Interviewer: The target is the RNA polymerase sigma factor SigD from Nocardiaceae, possibly a single domain of it: MTKLQRPDALDGLEVAARHGGAASKARLYCAVRPLAVRRARVELEPHAAELVADAVCRSVVNSVPGRAASDGSLVRLVHSTTRRLIDRTDSKSRIGLPAEIEALPERLREVLIMRLIVGLDVDDTAVVLGRTHAQVLVEQHRALATLSAVAAAAAS

The starting binder is a nanobody: QLQLQESGPGLVKPSETLSLTCTVSGGSVDPFVYRWGWIRQPPGKGLEWIGHINSFGIAKYNPSLENRVTISVDTSKNQFSLKLSSVTAADTAVYYCARGRVLQSDFDHRGQGTLVTVSS

Predicted structure:
């Protein structure tokens, strides 16, 4: 059991890490880190993004013993912690969004970031953003249609 | 006209790494709306999806292959690539590179395919 690709696997890793030793915590750390670094690189230069990702992992892993099953999905905690630490990062470390993403309304932009850059499925995207499954589908469709229209106009 | 062309060795020894490149012409690998993928067809069998990658470098792979496969994009050369490690005779197939739209299951363009034989 050496590789986890899916964020929904985080819940199993959380259970294992809650009462497990260093190996269980290391597996959780390794599963969380890609989600955090991908999100942080949207807004931060690479070195700062790596620092944020490591801090997110430490915070999330250290929080696990105090979490109850009713505290919701771990992927939501990963996202909220990542966003908080990005917001506290020095403005000198910030980068601009890709122009196509920046042109989208914030609500649509957030869906594409989660779906395409972080790599979450529809259900985890809904959980992370506080939306319904149906809202995520509609919003991703609108976002992709907007990007396709921009691409078509640029080609003309 | 968008065209996809596979290139790489047609013969690979068992246990080595199969390495293929897809060169894209008549279009670009940069646009966010596209994903770039690989599929294969073993002799006498159906098509098998290998994986794909988007312009942000996020890849998804067939679970049966994921521990042996890497897909990458080189925007400066307008290419994307496949590496499949530890090959066996079961990996003998015609390999196709392909384009699809992000978040959709179907590919809309495919190369002509290249036969790769794993000889043992």
């Amino acid at each position: 059991m050496t590789k986890l690709q899916r964020p929904d696997a985080l819940d199993g890793l959380e259970v294992a890490a809650r009462h497990g030793g260093a190996a269980s915590k290391a597996r959780l750390y390794c599963a969380v880190r890609p989600l955090a670094v991908r999100r942080a690189r949207v807004e931060l230069e690479p070195h700062a993004a790596e620092l944020v990702a490591d801090a997110v992992c430490r915070s999330v892993v250290n929080s696990v013993p105090g979490r109850a099953a009713s505290d919701g999905s771990l992927v939501r905690l990963v996202h909220s912690t990542t966003r908080r630490l990005i917001d506290r990062t020095d403005s000198k470390s910030r980068i601009g969004l890709p122009a196509e993403i920046e042109a989208l309304p914030e609500r649509l932009r957030e869906v594409l970031i989660m779906r395409l850059i972080v790599g979450l499925d529809v259900d985890d995207t809904a959980v992370v953003l506080g939306r319904t499954h149906a809202q995520v589908l509609v919003e991703q469709h609108r976002a992709l249609a907007t990007l396709s229209a921009v691409a078509a106009a640029a080609a003309s | 006209q968008l065209q996809l062309q596979e290139s790489g060795p047609g013969l690979v020894k068992p246990s080595e790494t199969l390495s293929l490149t897809c060169t894209v012409s008549g279009g670009s690998v940069d646009p966010f709306v596209y994903r770039w993928g690989w599929i294969r067809q073993p002799p006498g069998k159906g098509l098998e999806w290998i994986g794909h990658i988007n312009s942000f470098g996020i890849a998804k792979y067939n679970p049966s292959l994921e521990n042996r496969v890497t897909i990458s994009v080189d925007t400066s050369k307008n290419q994307f690539s496949l590496k499949l490690s530890s090959v066996t005779a079961a990996d003998t197939a015609v390999y196709y590179c392909a384009r699809g739209r992000v978040l959709q299951s179907d590919f809309d363009h495919r190369g002509q395919g290249t036969l790769v034989t794993v000889s043992s």

Where do they meet?

Designer: On a largely helical surface. Numbering sequentially along each chain, the binder's CDR1 puts Phe32 against target Pro98, Glu100 and Ile101, and Val33 against Leu147. In CDR2, Asn54 hydrogen-bonds to the backbone of target Leu116, while Phe56 and Ile58 gather around target Ile117. In CDR3, Arg101 hydrogen-bonds to target Ser148, and Val102 and Leu103 cover target Leu116 and Leu144. All the structures and outcomes we discuss are computed predictions, unverified by measurement.

Interviewer: True or false: Phe56→Met makes the nanobody a weaker binder.

Designer: True, it is predicted to be weaker. The CDR2 ring lies against target Leu116 and Ile117, and with methionine no reliable pose emerges. A flexible chain probably covers that hydrophobic patch less well.

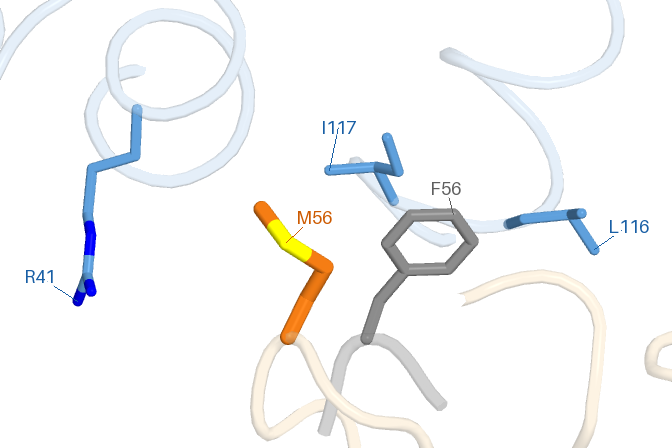
Phe56→Met, with the old side chain gray, the new one orange, and target Arg41, Leu116 and Ile117 blue. Throughout, dashed lines are the polar contacts of just the one model drawn; a bond that most other predictions lack is treated as absent in the text.

Interviewer: Is Tyr61→Asn/Arg101→Thr bad news for binding?

Designer: Yes, predicted binding suffers, and the pose becomes uncertain. Tyr61 in CDR2 has no consistent target contact, whereas Arg101 bonds to target Ser148. Threonine may be too short to reach it, but either replacement could be responsible.

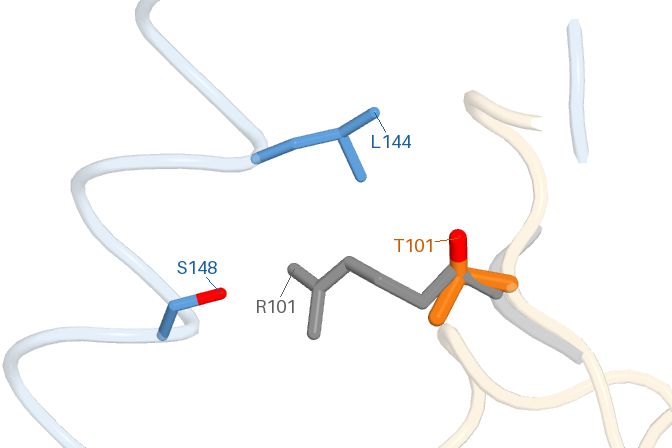
Arg101→Thr laid onto the earlier pose, with target Leu144 and Ser148.

Interviewer: Does Phe32→Asn tend to improve or spoil binding?

Designer: It is predicted to spoil it badly. The ring that covers target Pro98, Glu100 and Ile101 gives way to a small polar amide, and the binder has no clear placement. Losing nonpolar surface is the likely cause.

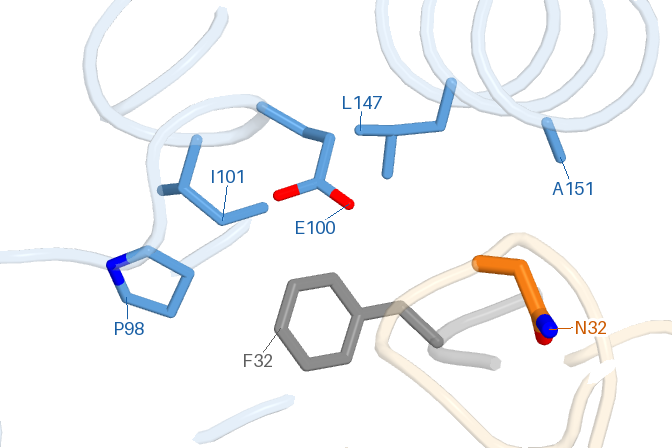
Phe32→Asn, with target Pro98, Glu100 and Ile101.

Interviewer: Would Val33→Tyr bind better or worse than the incumbent, our best design so far?

Designer: Worse, by prediction, so the starting design stays. Valine sits against target Leu147, while the tyrosine variant cannot be placed with confidence. There may be too little room for a ring.

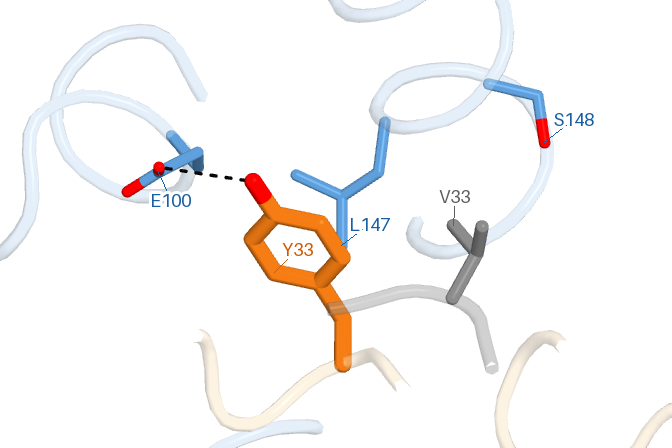
Val33→Tyr, with target Glu100, Leu147 and Ser148.

Interviewer: True or false: Leu103→Phe weakens binding.

Designer: False, predicted binding strengthens, and this becomes the incumbent. Both CDR3 side chains touch target Arg115, Leu116, Gln140 and Leu144. The ring may fill that space more fully, though the unchanged partners cannot establish this.

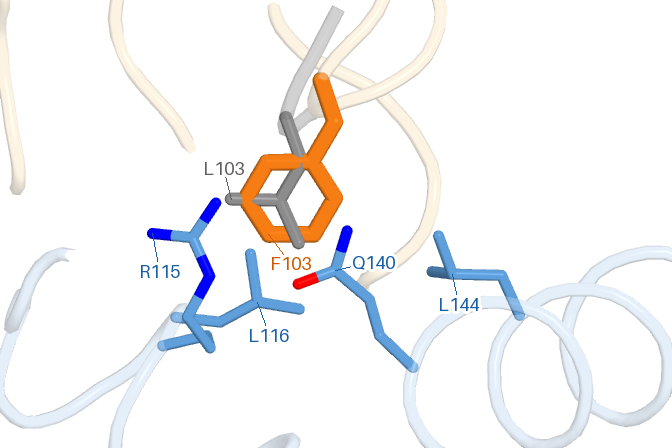
Leu103→Phe, with target Arg115, Leu116, Gln140 and Leu144.

Interviewer: Straight answer, is Gly57→Thr bad news?

Designer: Yes, modelled binding falls. Neither residue makes steady contact with the target, so contacts don't explain it. Glycine may allow a CDR2 backbone turn that branched threonine strains.

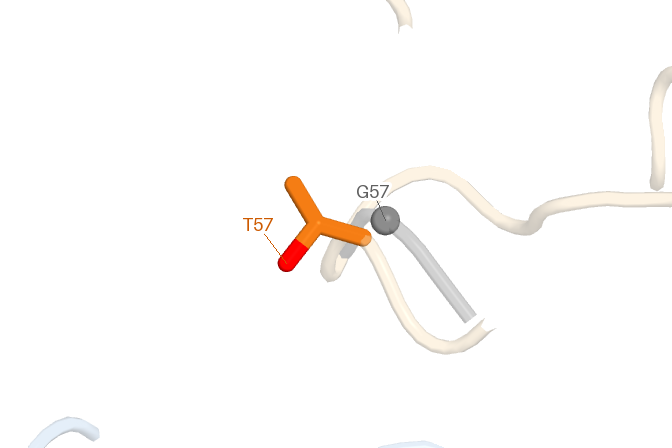
Gly57→Thr, with no target residue near enough to draw.

Interviewer: Tell me whether Phe103→Glu improves or spoils binding.

Designer: It spoils predicted binding at this step, so Phe103 stays. The ring touches target Arg115, Leu116, Gln140 and Leu144, and glutamate keeps only Leu144. It seems to surrender packing without finding a polar partner.

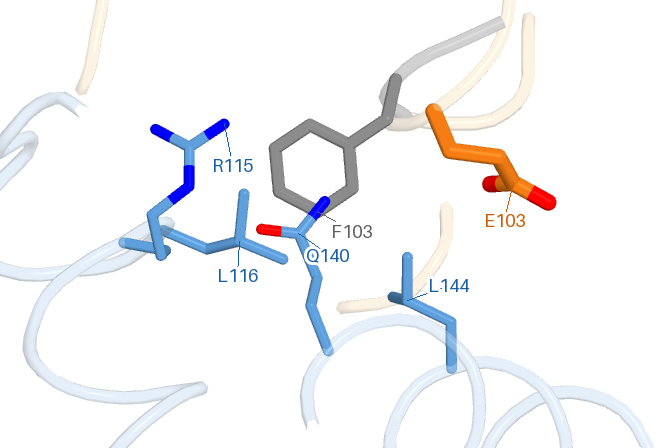
Phe103→Glu, with target Arg115, Leu116, Gln140 and Leu144.

Interviewer: Would Gly26→Leu bind better or worse than the incumbent?

Designer: Neither; the prediction is about the same, and the replacement is not kept. This CDR1 position has no lasting target contact with either residue, so the added side chain presumably has nothing to grip.

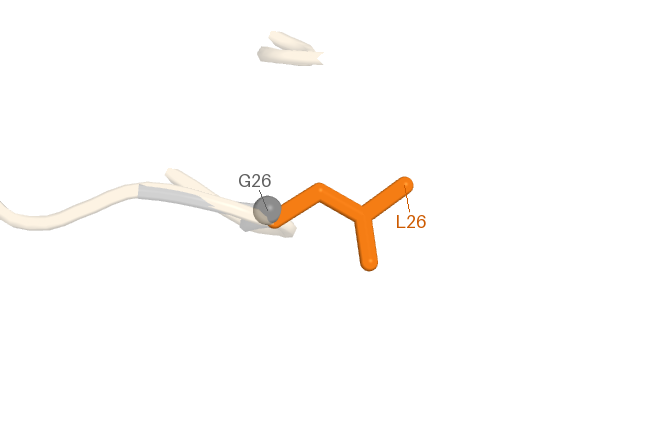
Gly26→Leu, with the old binder laid onto the new pose and no target residue near enough to draw.

Interviewer: True or false: Pro31→Tyr gives a weaker binder.

Designer: True, as modelled. This CDR1 proline has no steady target contact, tyrosine only grazes target Pro98, and the pose shifts. Binder Asp30 gains a salt bridge to target Arg41, and Phe32 trades target Glu100 and Ile101 for Val42 and Ile117. Binder Asn54 also loses its bond to target Leu116. Proline may hold the loop in a shape that suits the original contacts.

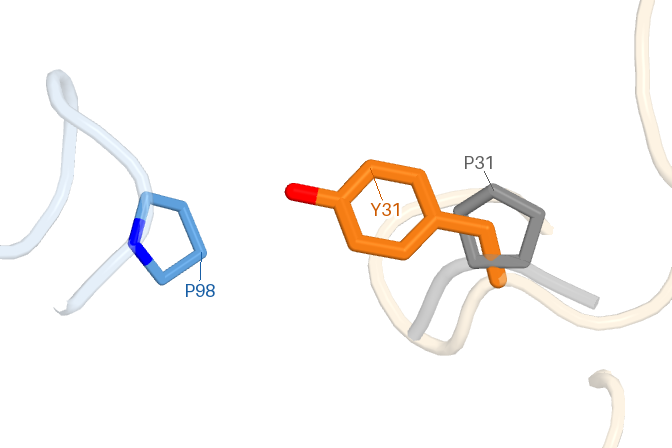
Pro31→Tyr, with target Pro98 and the old binder laid onto the new pose.

Interviewer: Is Asp30→Lys/Phe32→Leu bad news for binding?

Designer: No, good news: predicted binding rises, and both replacements join Phe103 in the incumbent. In CDR1, Asp30 has no regular partner, while Lys30 just brushes target Glu100. Leu32 gives up the ring's contacts with target Pro98 and Leu147, keeps Glu100 and Ile101, and adds a backbone hydrogen bond to Glu100. Positive charge near that glutamate may help, as may a closer fit of the loop, but this step cannot separate them.

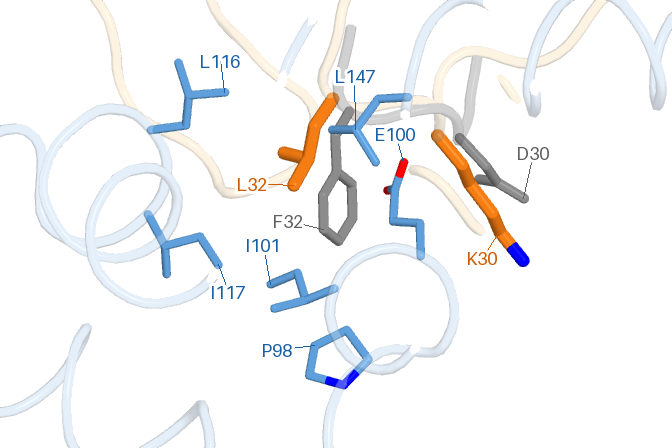
Asp30→Lys/Phe32→Leu, with target Pro98, Glu100, Ile101 and Leu147.

Interviewer: Does Val33→Ile tend to improve binding or spoil it?

Designer: It seems to do neither in the predictions, so valine stays. Isoleucine keeps target Leu147 and also reaches Leu144. An added contact need not bring a gain.

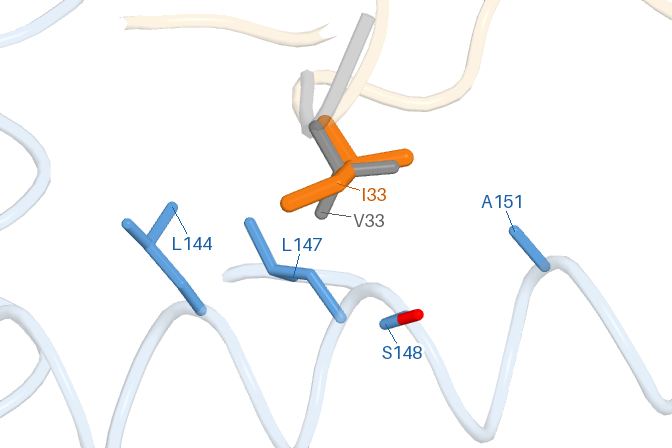
Val33→Ile, with target Leu144, Leu147, Ser148 and Ala151.

Interviewer: Would Val33→Trp bind better or worse than the incumbent?

Designer: Far worse, by prediction. Valine's contact with target Leu147 is gone, and tryptophan meets Pro98, Ile101 and Ile117 in a different pose. Together with tyrosine and isoleucine, this suggests room for a compact aliphatic side chain but not a bulky ring.

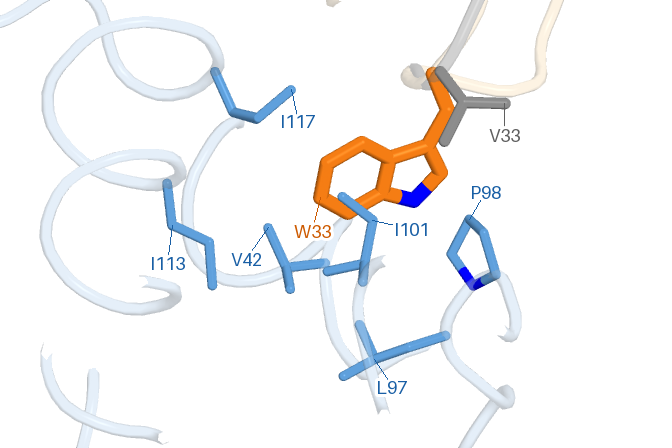
Val33→Trp, with target Pro98, Ile101 and Ile117 and the old binder laid onto the new pose.

Interviewer: True or false: Leu32→Lys/Phe103→Tyr weakens binding.

Designer: True, it is predicted to be much weaker, with no dependable pose. Lysine puts a charge where leucine lies against target Glu100 and Ile101, and tyrosine adds a hydroxyl to the ring beside target Leu116 and Leu144. Either polar group could be costly to bury.

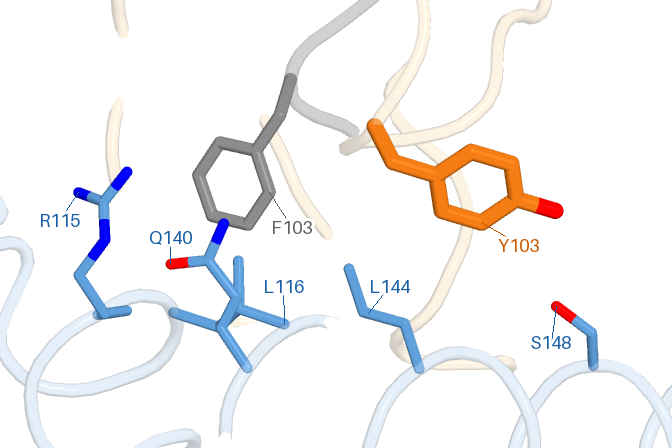
Phe103→Tyr laid onto the earlier pose, with target Arg115, Leu116, Gln140 and Leu144.

Interviewer: Frankly, is Phe56→Tyr/Ile58→Glu bad news?

Designer: Yes, computed binding suffers greatly. In the incumbent, Phe56 touches target Pro98 and Ile117, and Ile58 touches Arg38 and Ile117. The variant docks differently, with Tyr56 on target Val37 and Glu58 in a salt bridge to Arg38. That bridge apparently cannot make up for leaving the hydrophobic patch, though neither replacement can be blamed alone.

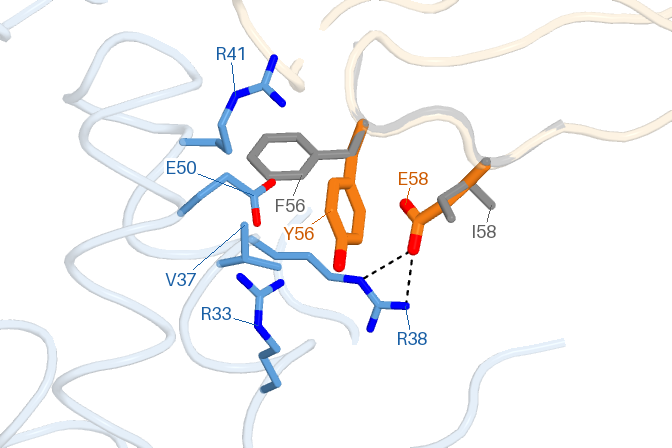
Phe56→Tyr/Ile58→Glu, with target Val37, Arg38 and Arg41 and the old binder laid onto the new pose.

Interviewer: Tell me whether Ile58→Asp/Phe103→Ile improves or spoils binding.

Designer: It is expected to spoil it severely, and the pose is unresolved. Aspartate may be too short and polar to cover target Ile117, and isoleucine may fit poorly where the ring meets target Leu116 and Leu144. Their shares of the loss are unknown.

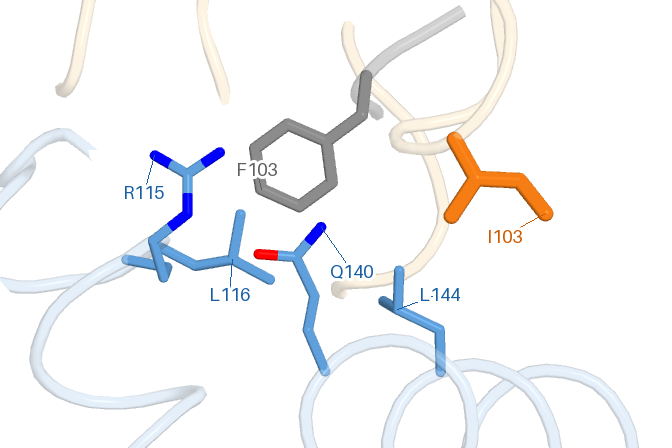
Phe103→Ile laid onto the earlier pose, with target Arg115, Leu116, Gln140 and Leu144.

Interviewer: Would Phe103→Glu, made on the present incumbent, bind better or worse?

Designer: Better, by prediction, and it becomes the incumbent. Of the ring's target partners, glutamate again keeps only Leu144, but now it also rests against His141 and hydrogen-bonds to it. Binder Ile58 gains target Gly119, while binder Pro31, Leu32 and Val102 lose target Ala151, Ile101 and Leu116, respectively. The same replacement fares worse without Lys30 and Leu32, so that pair may seat the binder in a way that lets the carboxylate find a partner.

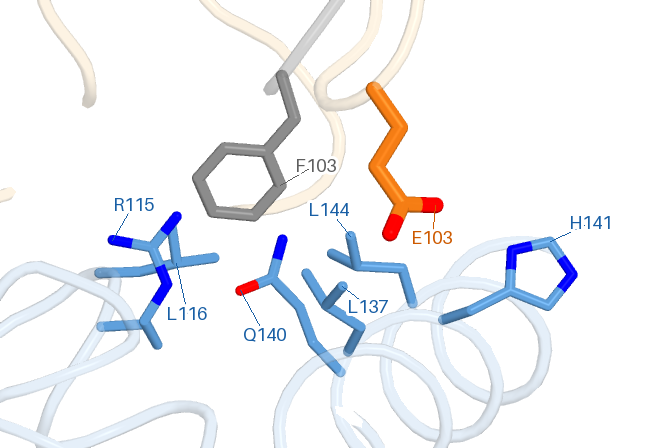
Phe103→Glu, with target Leu137, Gln140, His141 and Leu144.

Interviewer: Which design is best overall?

Designer: The one carrying Asp30→Lys/Phe32→Leu/Leu103→Glu relative to the start. It has a confidently modelled interface and is predicted to bind far better than the starting design: QLQLQESGPGLVKPSETLSLTCTVSGGSVKPLVYRWGWIRQPPGKGLEWIGHINSFGIAKYNPSLENRVTISVDTSKNQFSLKLSSVTAADTAVYYCARGRVEQSDFDHRGQGTLVTVSS

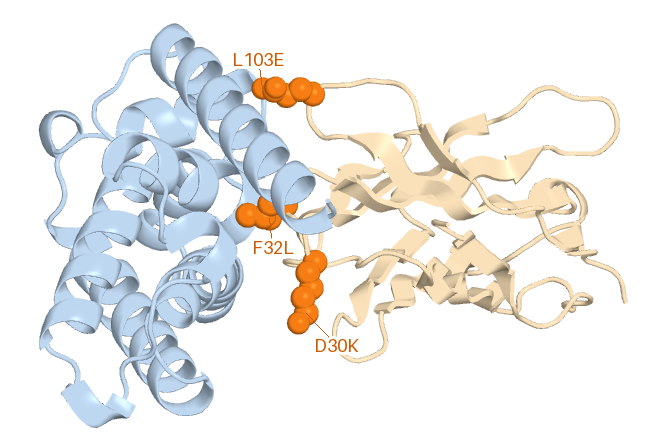
The whole final complex, with the target pale blue, the binder pale orange and side chains that differ from the start as orange spheres.

Interviewer: What does this target want from a binder?

Designer: The predictions favor nonpolar cover over target Leu116, Ile117, Leu144 and Leu147, supplied by binder Leu32, Phe56, Ile58, Val102 and a compact valine or isoleucine at 33. Around that they favor hydrogen bonds: binder Leu32 to target Glu100 through the backbone, Asn54 to the Leu116 backbone, and Arg101 to Ser148. Binder Lys30 and Leu32 are supported as a pair. At 103, phenylalanine does well, and glutamate does better when that pair is present and it reaches target His141.

They disfavor large rings at binder position 33, asparagine at 32, methionine at 56, and the combinations that put an acid at 58, lysine at 32 or threonine at 101. They also favor keeping binder Pro31 and Gly57, which probably shape the loops that carry the interface.